# Side-chain requirements of a minibinder against GLE1

An arginine on one strand of the target, nuclear export factor GLE1 from Hyphomicrobiales, met two acidic and two aromatic side chains of the starting design, a helical minibinder of 63 residues. All structures and outcomes below were computed, and each verdict came from a prediction of the interface rather than from an experiment.

Target sequence, possibly a single domain of the protein: MPRRRVGIAMAAYAAVAAIGGPAAAHVSLQPNEAVSGGYFQTALSVPHGCDGTATRAVRVKIPDGVLSVKPQMKPGWSIEIKTRKIEGEQPKLHGKTITETVDEVAWRGGPLPDAFYDTFGLVMKLPDAAGKTLSFPVVQECEKGVHRWIEIPAAGQAPDALKEPAPTLRLKPKAP

Starting binder: QQPLNDSDRIMAARYPEFFARFEAAEAQAGRGPAASEEYDRLFDEYLRRFQNDPEFRRELAQR

Here is the predicted structure of the unmutated complex.
Amino acid sequence: MPRRRVGIAMAAYAAVAAIGGPAAAHVSLQPNEAVSGGYFQTALSVPHGCDGTATRAVRVKIPDGVLSVKPQMKPGWSIEIKTRKIEGEQPKLHGKTITETVDEVAWRGGPLPDAFYDTFGLVMKLPDAAGKTLSFPVVQECEKGVHRWIEIPAAGQAPDALKEPAPTLRLKPKAP
Amino acid sequence: QQPLNDSDRIMAARYPEFFARFEAAEAQAGRGPAASEEYDRLFDEYLRRFQNDPEFRRELAQR
Repeated sequence: MPRRRVGIAMAAYAAVAAIGGPAAAHVSLQPNEAVSGGYFQTALSVPHGCDGTATRAVRVKIPDGVLSVKPQMKPGWSIEIKTRKIEGEQPKLHGKTITETVDEVAWRGGPLPDAFYDTFGLVMKLPDAAGKTLSFPVVQECEKGVHRWIEIPAAGQAPDALKEPAPTLRLKPKAP
Repeated sequence: QQPLNDSDRIMAARYPEFFARFEAAEAQAGRGPAASEEYDRLFDEYLRRFQNDPEFRRELAQR
């Protein structure tokens, strides 16, 4: 009398390792979504250095339409703020015409060792442009090497295919 | 010797004289106000060329 074996079907489920690939290694804004037109606080998240060496500088270019930018003070880092003149129609804030805006912010110093992550805070006034995605190109300078987080996806290109994408901020509609 | 990232490789191929100046300024950045200002100016131009020359978008899309 043959003994019936219960076969355990080893369906090798592909445990999709939802390890999201390179996004965890990228400089990004956290948070990266905001209601358009309002004041907003975020930070650049820097999760590693360059080929194991420490970060010594983080520089961010501020996109057009973003106003009232202030970097967060950070012990051990000196901060440089560069402005540009606003060409064309000049916005008003609190009854004042705004003629210059922050163009770039740079933190220099640290170091930020590769084994640690850190954040570089920003407050800003966002443009009233719901549905728009703003890009904040970043240069990360290390003891050796550099990362240029400046790539922008082409129409139809998946953002996760980029090696060094610019950090983005998606503007959401105001609640009705 | 570190290999160039994709944007630097394309910049060096398309604008070799500019990229040489940019790379030299980057190496001197932080050595004083004049050196830092020169690097900042050249980085603004780097971004302008990257954003305004459609070949960057075309070449990066072909990777």

This arginine, target Arg148, formed salt bridges with binder Asp8 and Glu26 and lay against Phe22 and Tyr46. The binder's third helix laid Phe43, Leu47 and Phe50 across a nonpolar patch comprising target Pro137, Val139 and Ile150. On the same helix, Asp40 and Asp44 faced a mixture of charges from target Arg59, Lys61, Glu80, Lys82, Asp103 and Glu104. Each trial mutated the best design so far and was compared with it.

1. Mutating asparagine 5 to threonine and glutamine 51 to arginine left predicted affinity about the same. Binder position 5 still only grazed target Val146 and Arg148, while position 51 lost its packing against target Ile152. The salt bridge from binder Arg63 to target Glu151 also disappeared, suggesting that neither contact was essential. The starting design was retained.

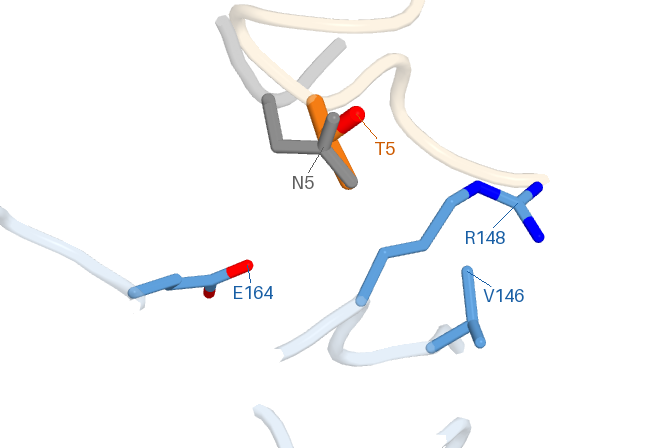
Asparagine 5 to threonine near target Val146, Arg148 and Glu164, with the old side chain gray, the new one orange and target residues blue. Dashes in these pictures mark polar contacts in a single prediction; some don't hold up in repeat predictions, and the text doesn't count them.

2. Glutamate 26 to valine, phenylalanine 43 to leucine, leucine 47 to phenylalanine and phenylalanine 50 to proline together decreased predicted affinity sharply. No reliable binding arrangement emerged. Valine could not replace the salt bridge to target Arg148, and proline may have distorted the third helix, but the individual effects were not separable.

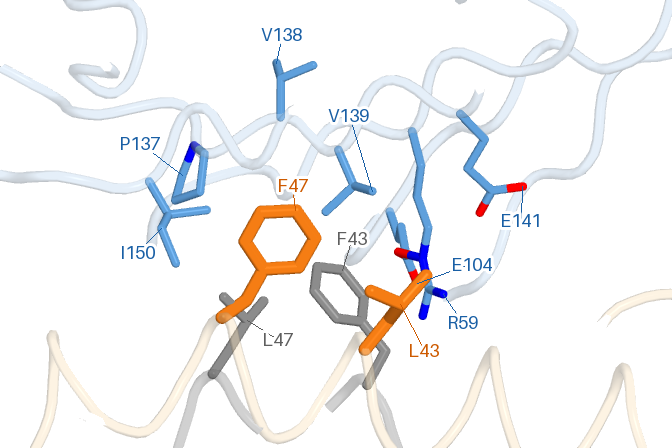
Leucine 47 to phenylalanine and phenylalanine 43 to leucine, with target Pro137, Val139 and Ile150.

3. Computed binding went far down with serine 7 to valine, alanine 29 to tryptophan, phenylalanine 50 to arginine and leucine 60 to histidine. Binder Phe50 had rested on target Ile150 and Glu151, and binder Leu60 on the same glutamate. Placing a charge beside the isoleucine was one plausible cost, although the variant's position was too uncertain to confirm it.

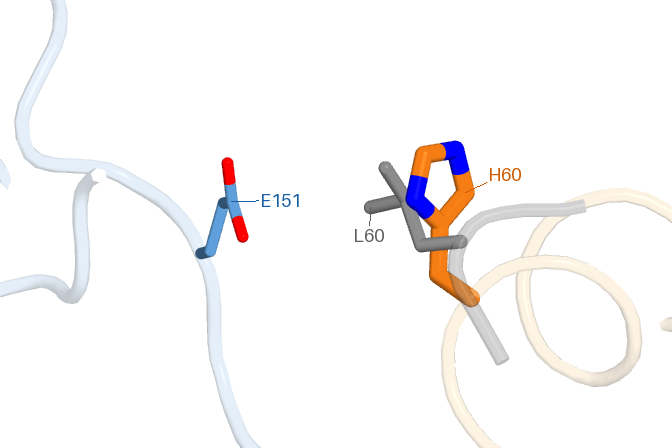
Leucine 60 to histidine beside target Glu151, with the variant superimposed on the earlier design's pose.

4. Arginine 57 to valine made little difference to predicted affinity and was not kept. From the binder's fourth helix, either side chain packed against target Ala154, so this contact appeared to need neither length nor positive charge.

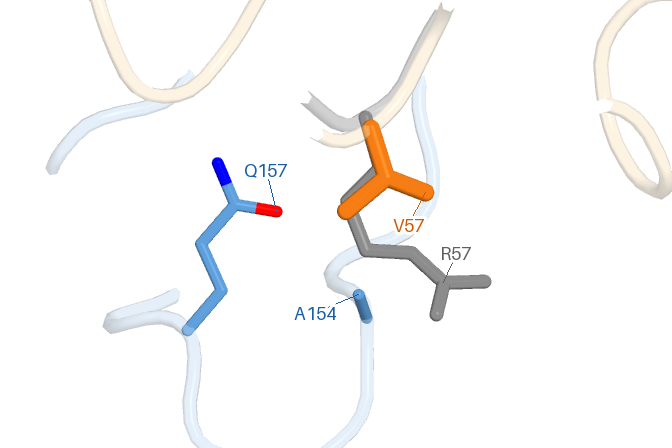
Arginine 57 to valine near target Ala154 and Gln157, with the old binder superimposed on the new pose.

5. With tyrosine 46 to glutamine and leucine 47 to phenylalanine, the modelled interface deteriorated severely. Binder Tyr46 had contacted target Arg148 and Ile150, while its neighbour fitted among target Lys61, Pro137 and Ile150. The variant could not be placed with confidence. Loss of one ring, crowding by the new one, or both may have been responsible.

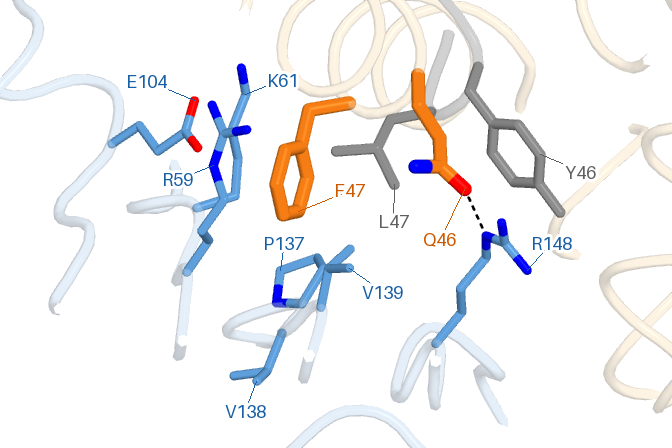
Leucine 47 to phenylalanine and tyrosine 46 to glutamine, with target Lys61, Pro137, Val139 and Arg148.

6. The single mutation of aspartate 8 to glutamate gave much lower predicted affinity. Binder Asp8 had both packed against target Arg148 and paired with its charge, whereas the variant had no dependable pose. Because glutamate preserves the charge and adds only a methylene group, the result suggested that the reach and geometry of this carboxylate mattered.

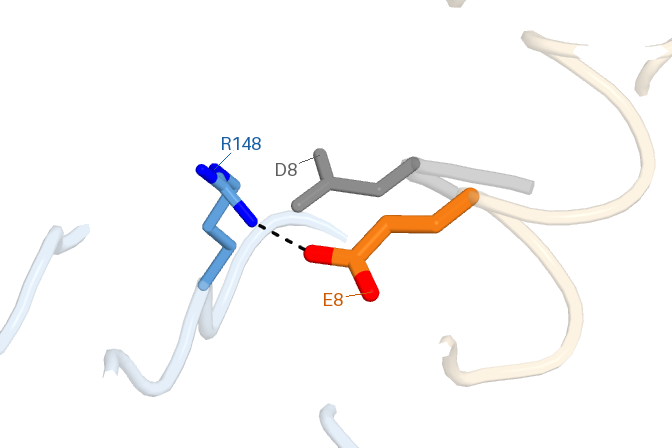
Aspartate 8 to glutamate beside target Arg148.

7. Predicted affinity decreased greatly on combining asparagine 5 to aspartate, phenylalanine 43 to leucine, tyrosine 46 to methionine and leucine 60 to valine. The two rings removed had covered target Val139, Arg148 and Ile150, and aliphatic replacements may have covered them less well. With four mutations and an unresolved binding mode, this remained conjecture.

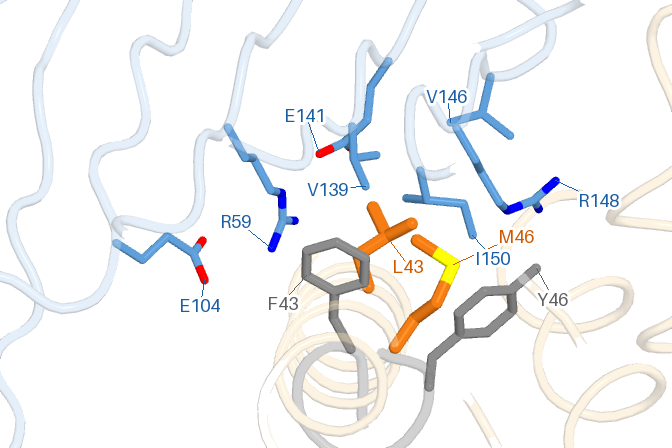
Phenylalanine 43 to leucine and tyrosine 46 to methionine, with target Val139, Arg148 and Ile150.

8. Glutamate 26 to tryptophan, aspartate 40 to tryptophan, tyrosine 46 to phenylalanine and phenylalanine 50 to tyrosine were jointly expected to reduce affinity. Bulky neutral rings replaced the acids that had paired with target Arg148, Arg59 and Lys82, possibly obstructing close approach. The predicted complex was too uncertain to assign the loss to any one mutation.

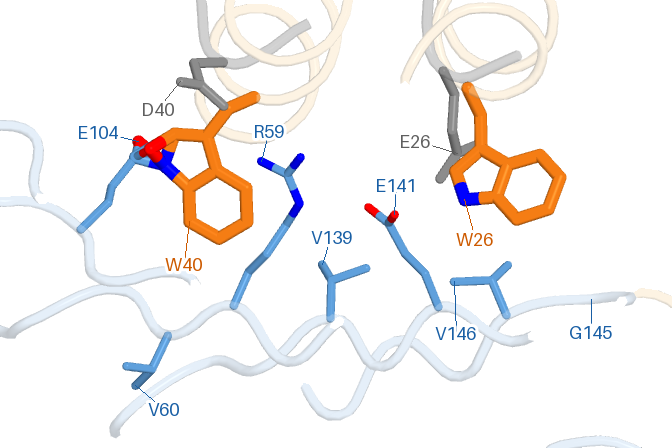
Aspartate 40 to tryptophan and glutamate 26 to tryptophan, with target Arg59, Glu104, Glu141 and Val146.

9. Pairing glutamate 26 to tryptophan with leucine 47 to methionine sent computed binding steeply down. No convincing pose was found. The pair removed a salt-bridge partner of target Arg148 and put a more flexible chain where leucine had met target Pro137 and Ile150, and either change could have contributed.

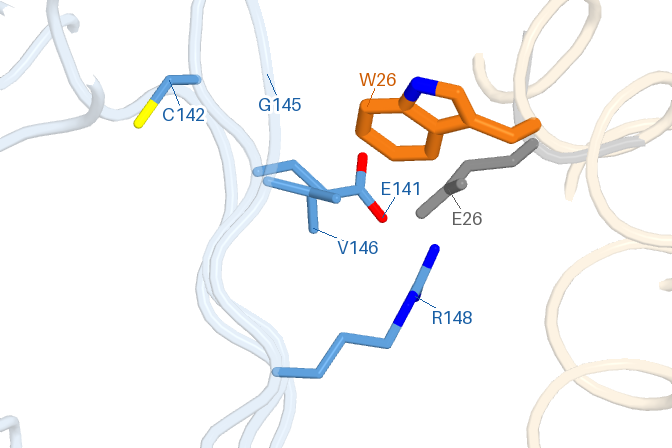
Glutamate 26 to tryptophan near target Glu141, Val146 and Arg148, with the variant overlaid on the earlier design's pose.

10. Pairing glutamine 2 to asparagine with aspartate 40 to serine increased predicted affinity greatly. Binder Asp40 had bridged to target Arg59 and Lys82, but also lay close to target Glu80 and Glu104. Serine instead hydrogen-bonded to target Lys82 and Glu104. That lysine gained contacts with binder Glu37 and Asp44, and binder Ser36 bonded to target Glu80. Since position 2 remained marginal, relief of charge repulsion was the likelier explanation, though it was not tested alone. Both mutations were carried forward.

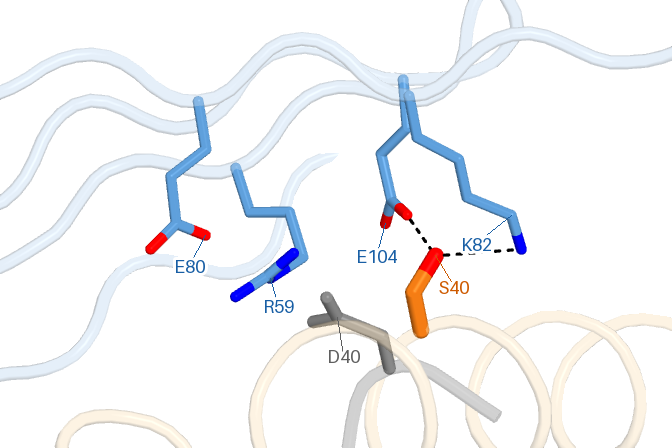
Aspartate 40 to serine among target Arg59, Glu80, Lys82 and Glu104.

11. Predicted affinity was far lower after mutation of tyrosine 46 to methionine. The new side chain still reached target Ile150 but no longer lay against target Arg148, and binder Asp44 came near the like charge of target Glu104. A flat aromatic ring probably supported the arginine in a way that a flexible thioether could not.

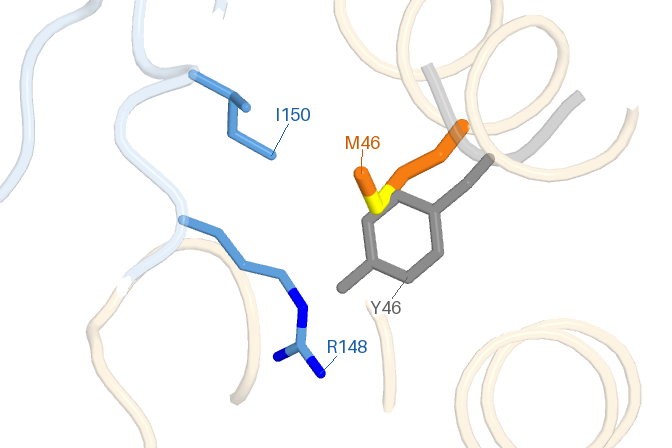
Tyrosine 46 to methionine beside target Arg148 and Ile150.

12. The modelled interface deteriorated markedly with serine 40 to asparagine, phenylalanine 50 to arginine, leucine 60 to alanine and arginine 63 to lysine. The serine had bonded to target Lys82 and Glu104, and the other three had all contacted target Glu151. New contacts could not be trusted. As in trial 3, arginine at position 50 accompanied a large loss, but position 60 changed both times too.

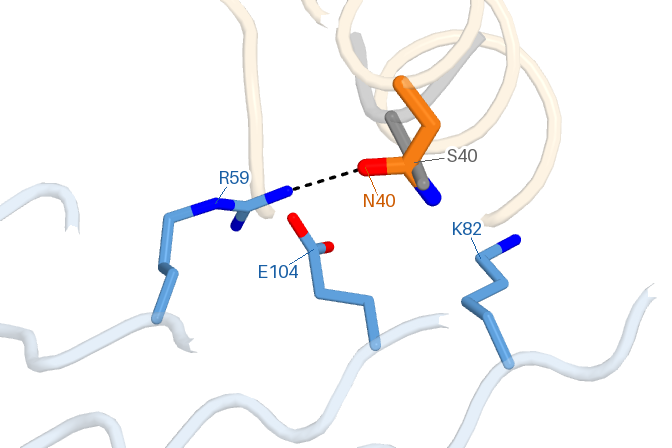
Serine 40 to asparagine among target Arg59, Lys82 and Glu104.

13. Asparagine 2 to glutamate, asparagine 5 to leucine, aspartate 8 to glutamate and alanine 29 to tyrosine were expected to reduce affinity substantially. Of the original residues, only binder Asp8 had engaged the target firmly, at Arg148. The variant lacked a well-defined pose, and trial 6 suggested that lengthening this acid could have sufficed.

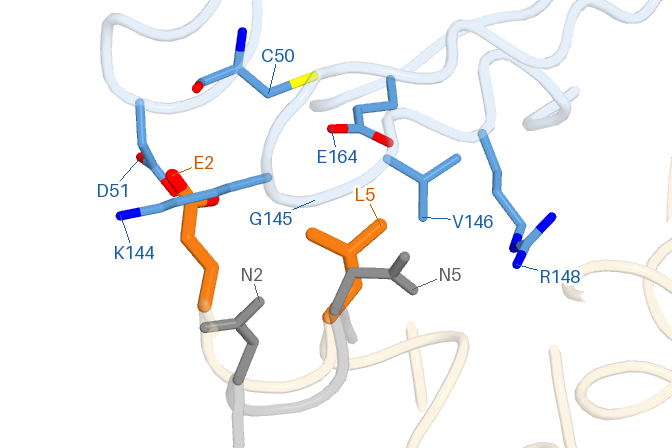
Asparagine 2 to glutamate and asparagine 5 to leucine near target Asp51, Lys144 and Val146, with the variant overlaid on the earlier design's pose.

14. Computed binding went down with glutamate 37 to tyrosine and tyrosine 39 to tryptophan. The new rings preserved packing against target Lys82 and Arg59, respectively, and the tryptophan also reached target Val139. However, binder Asp6 lost its salt bridge to target Lys163, and binder Ser40 its hydrogen bond to target Lys82. The extra bulk may have cost more in polar contacts than it returned in packing.

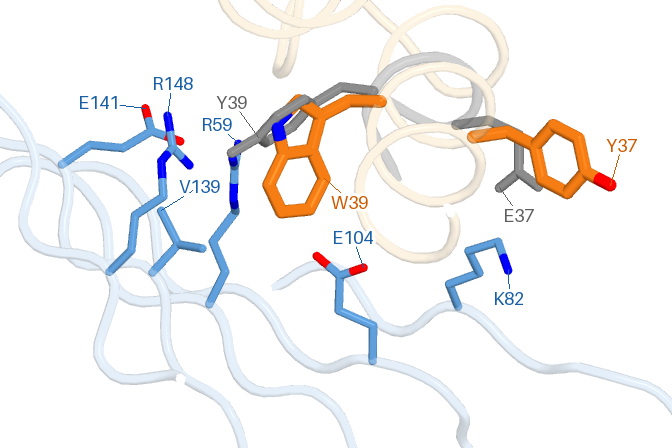
Tyrosine 39 to tryptophan and glutamate 37 to tyrosine, with target Arg59, Lys82 and Val139.

15. Predicted affinity was higher after mutation of phenylalanine 50 to tyrosine. The ring stayed against target Ile150 and Glu151, while the added hydroxyl hydrogen-bonded to the backbone of target Ile152. Gaining a bond without sacrificing packing probably explained the benefit, which the accompanying mutations may have masked in trial 8. Tyr50 joined the best design so far.

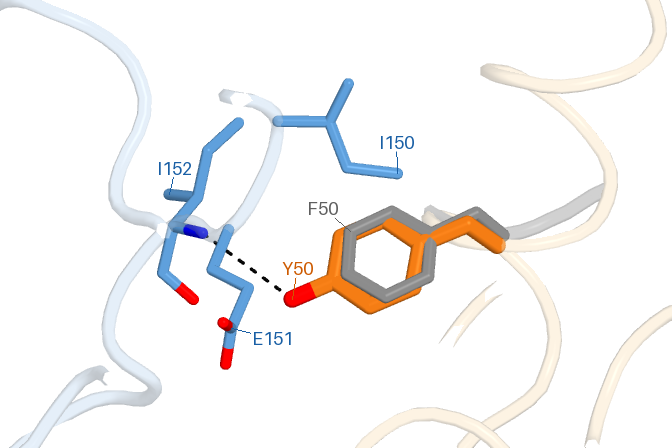
Phenylalanine 50 to tyrosine beside target Ile150, Glu151 and Ile152.

16. Glutamate 37 to glutamine together with aspartate 44 to tryptophan decreased predicted affinity. Binder Trp44 packed against target Lys61 and Asp103 and hydrogen-bonded to the latter, but the salt bridges to target Lys61 and Lys82 were gone. Binder Gln37 only brushed target Lys82. The aspartate's ion pairs may therefore have outweighed its repulsion from nearby acids.

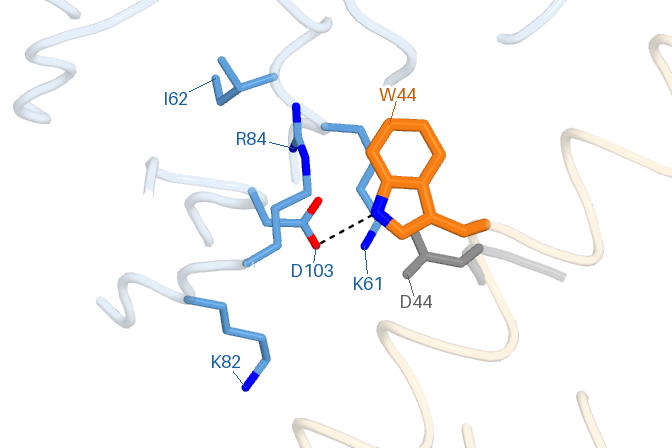
Aspartate 44 to tryptophan among target Lys61, Lys82 and Asp103.

17. With glycine 30 to arginine, computed binding was essentially unchanged. The glycine had scarcely reached target Arg108, whereas the arginine formed a salt bridge with target Glu141. Contacts from the binder's third helix to target Arg59 and Lys82 were lost, perhaps cancelling the gain, and the mutation was not adopted.

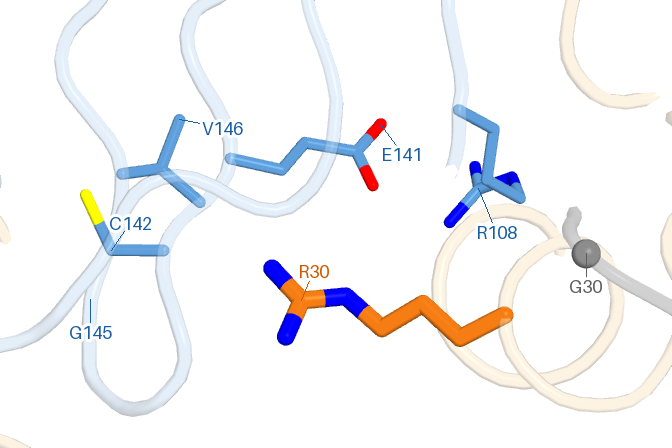
Glycine 30 to arginine near target Arg108, Glu141 and Val146.

18. The modelled interface improved with asparagine 5 to threonine, glutamate 37 to aspartate, tyrosine 39 to leucine and glutamine 51 to arginine. Binder position 5 exchanged a hydrogen bond to the backbone of target Val146 for packing against target Glu151 and Glu164. Binder Leu39 maintained contact with target Arg59, while binder Asp37 and Arg51 hardly engaged. Elsewhere, binder Ser7, Phe19 and Glu26 gained packing against target Glu151, Arg148 and Val146, respectively. The mutations at 5 and 51 had been neutral together in trial 1, so the gain may have depended on the other two or on the altered background. All four were kept.

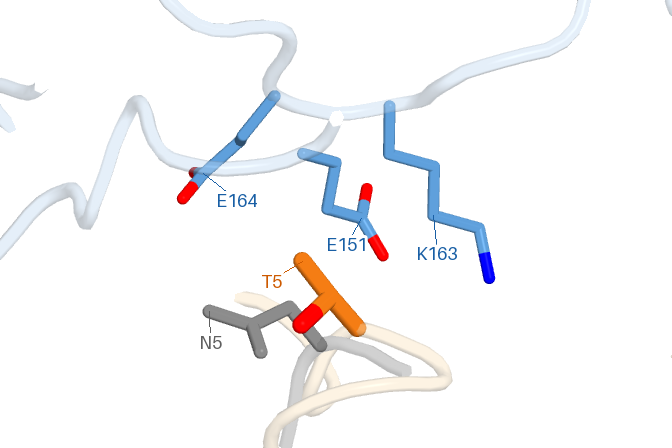
Asparagine 5 to threonine near target Glu151, Lys163 and Glu164, with the old binder superimposed on the new pose.

The best design overall came from trial 18 and carried Asn2, Thr5, Asp37, Leu39, Ser40, Tyr50 and Arg51. Its interface was modelled with confidence, and its predicted affinity was far higher than that of the starting design.

Final binder: QNPLTDSDRIMAARYPEFFARFEAAEAQAGRGPAASDELSRLFDEYLRRYRNDPEFRRELAQR

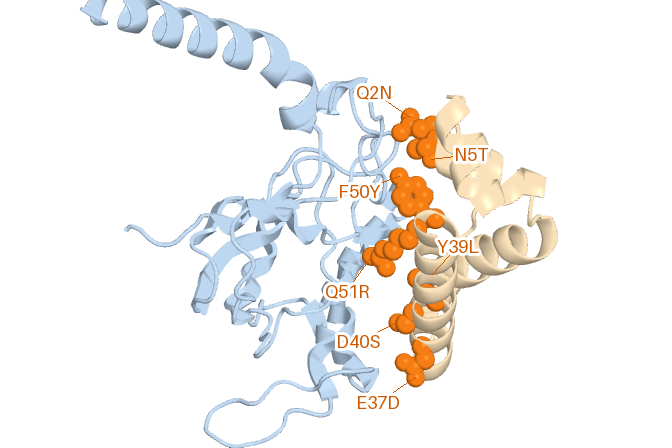
The whole final complex, with the target pale blue, the binder pale orange and side chains that differ from the start as orange spheres.

Overall, the predictions favored a binder that surrounded target Arg148 with acids and rings: a short aspartate at position 8, supported by Glu26, Phe19 and Phe22. Over the target's nonpolar patch, they favored retaining binder Phe43, Tyr46 and Leu47, although positions 43 and 47 were never mutated alone. Tyrosine was preferred at 50, where it combined packing with a bond to the target backbone. Opposite the mixed charges, the preferred designs had a small, neutral hydroxyl side chain at 40 and an aspartate at 44 paired with target Lys61. The predictions disfavored lengthening binder Asp8 or exchanging the Tyr46 ring for a flexible chain. On the weaker evidence of combined mutations, they also argued against arginine or proline at 50 and tryptophan at 26, 39, 40 or 44.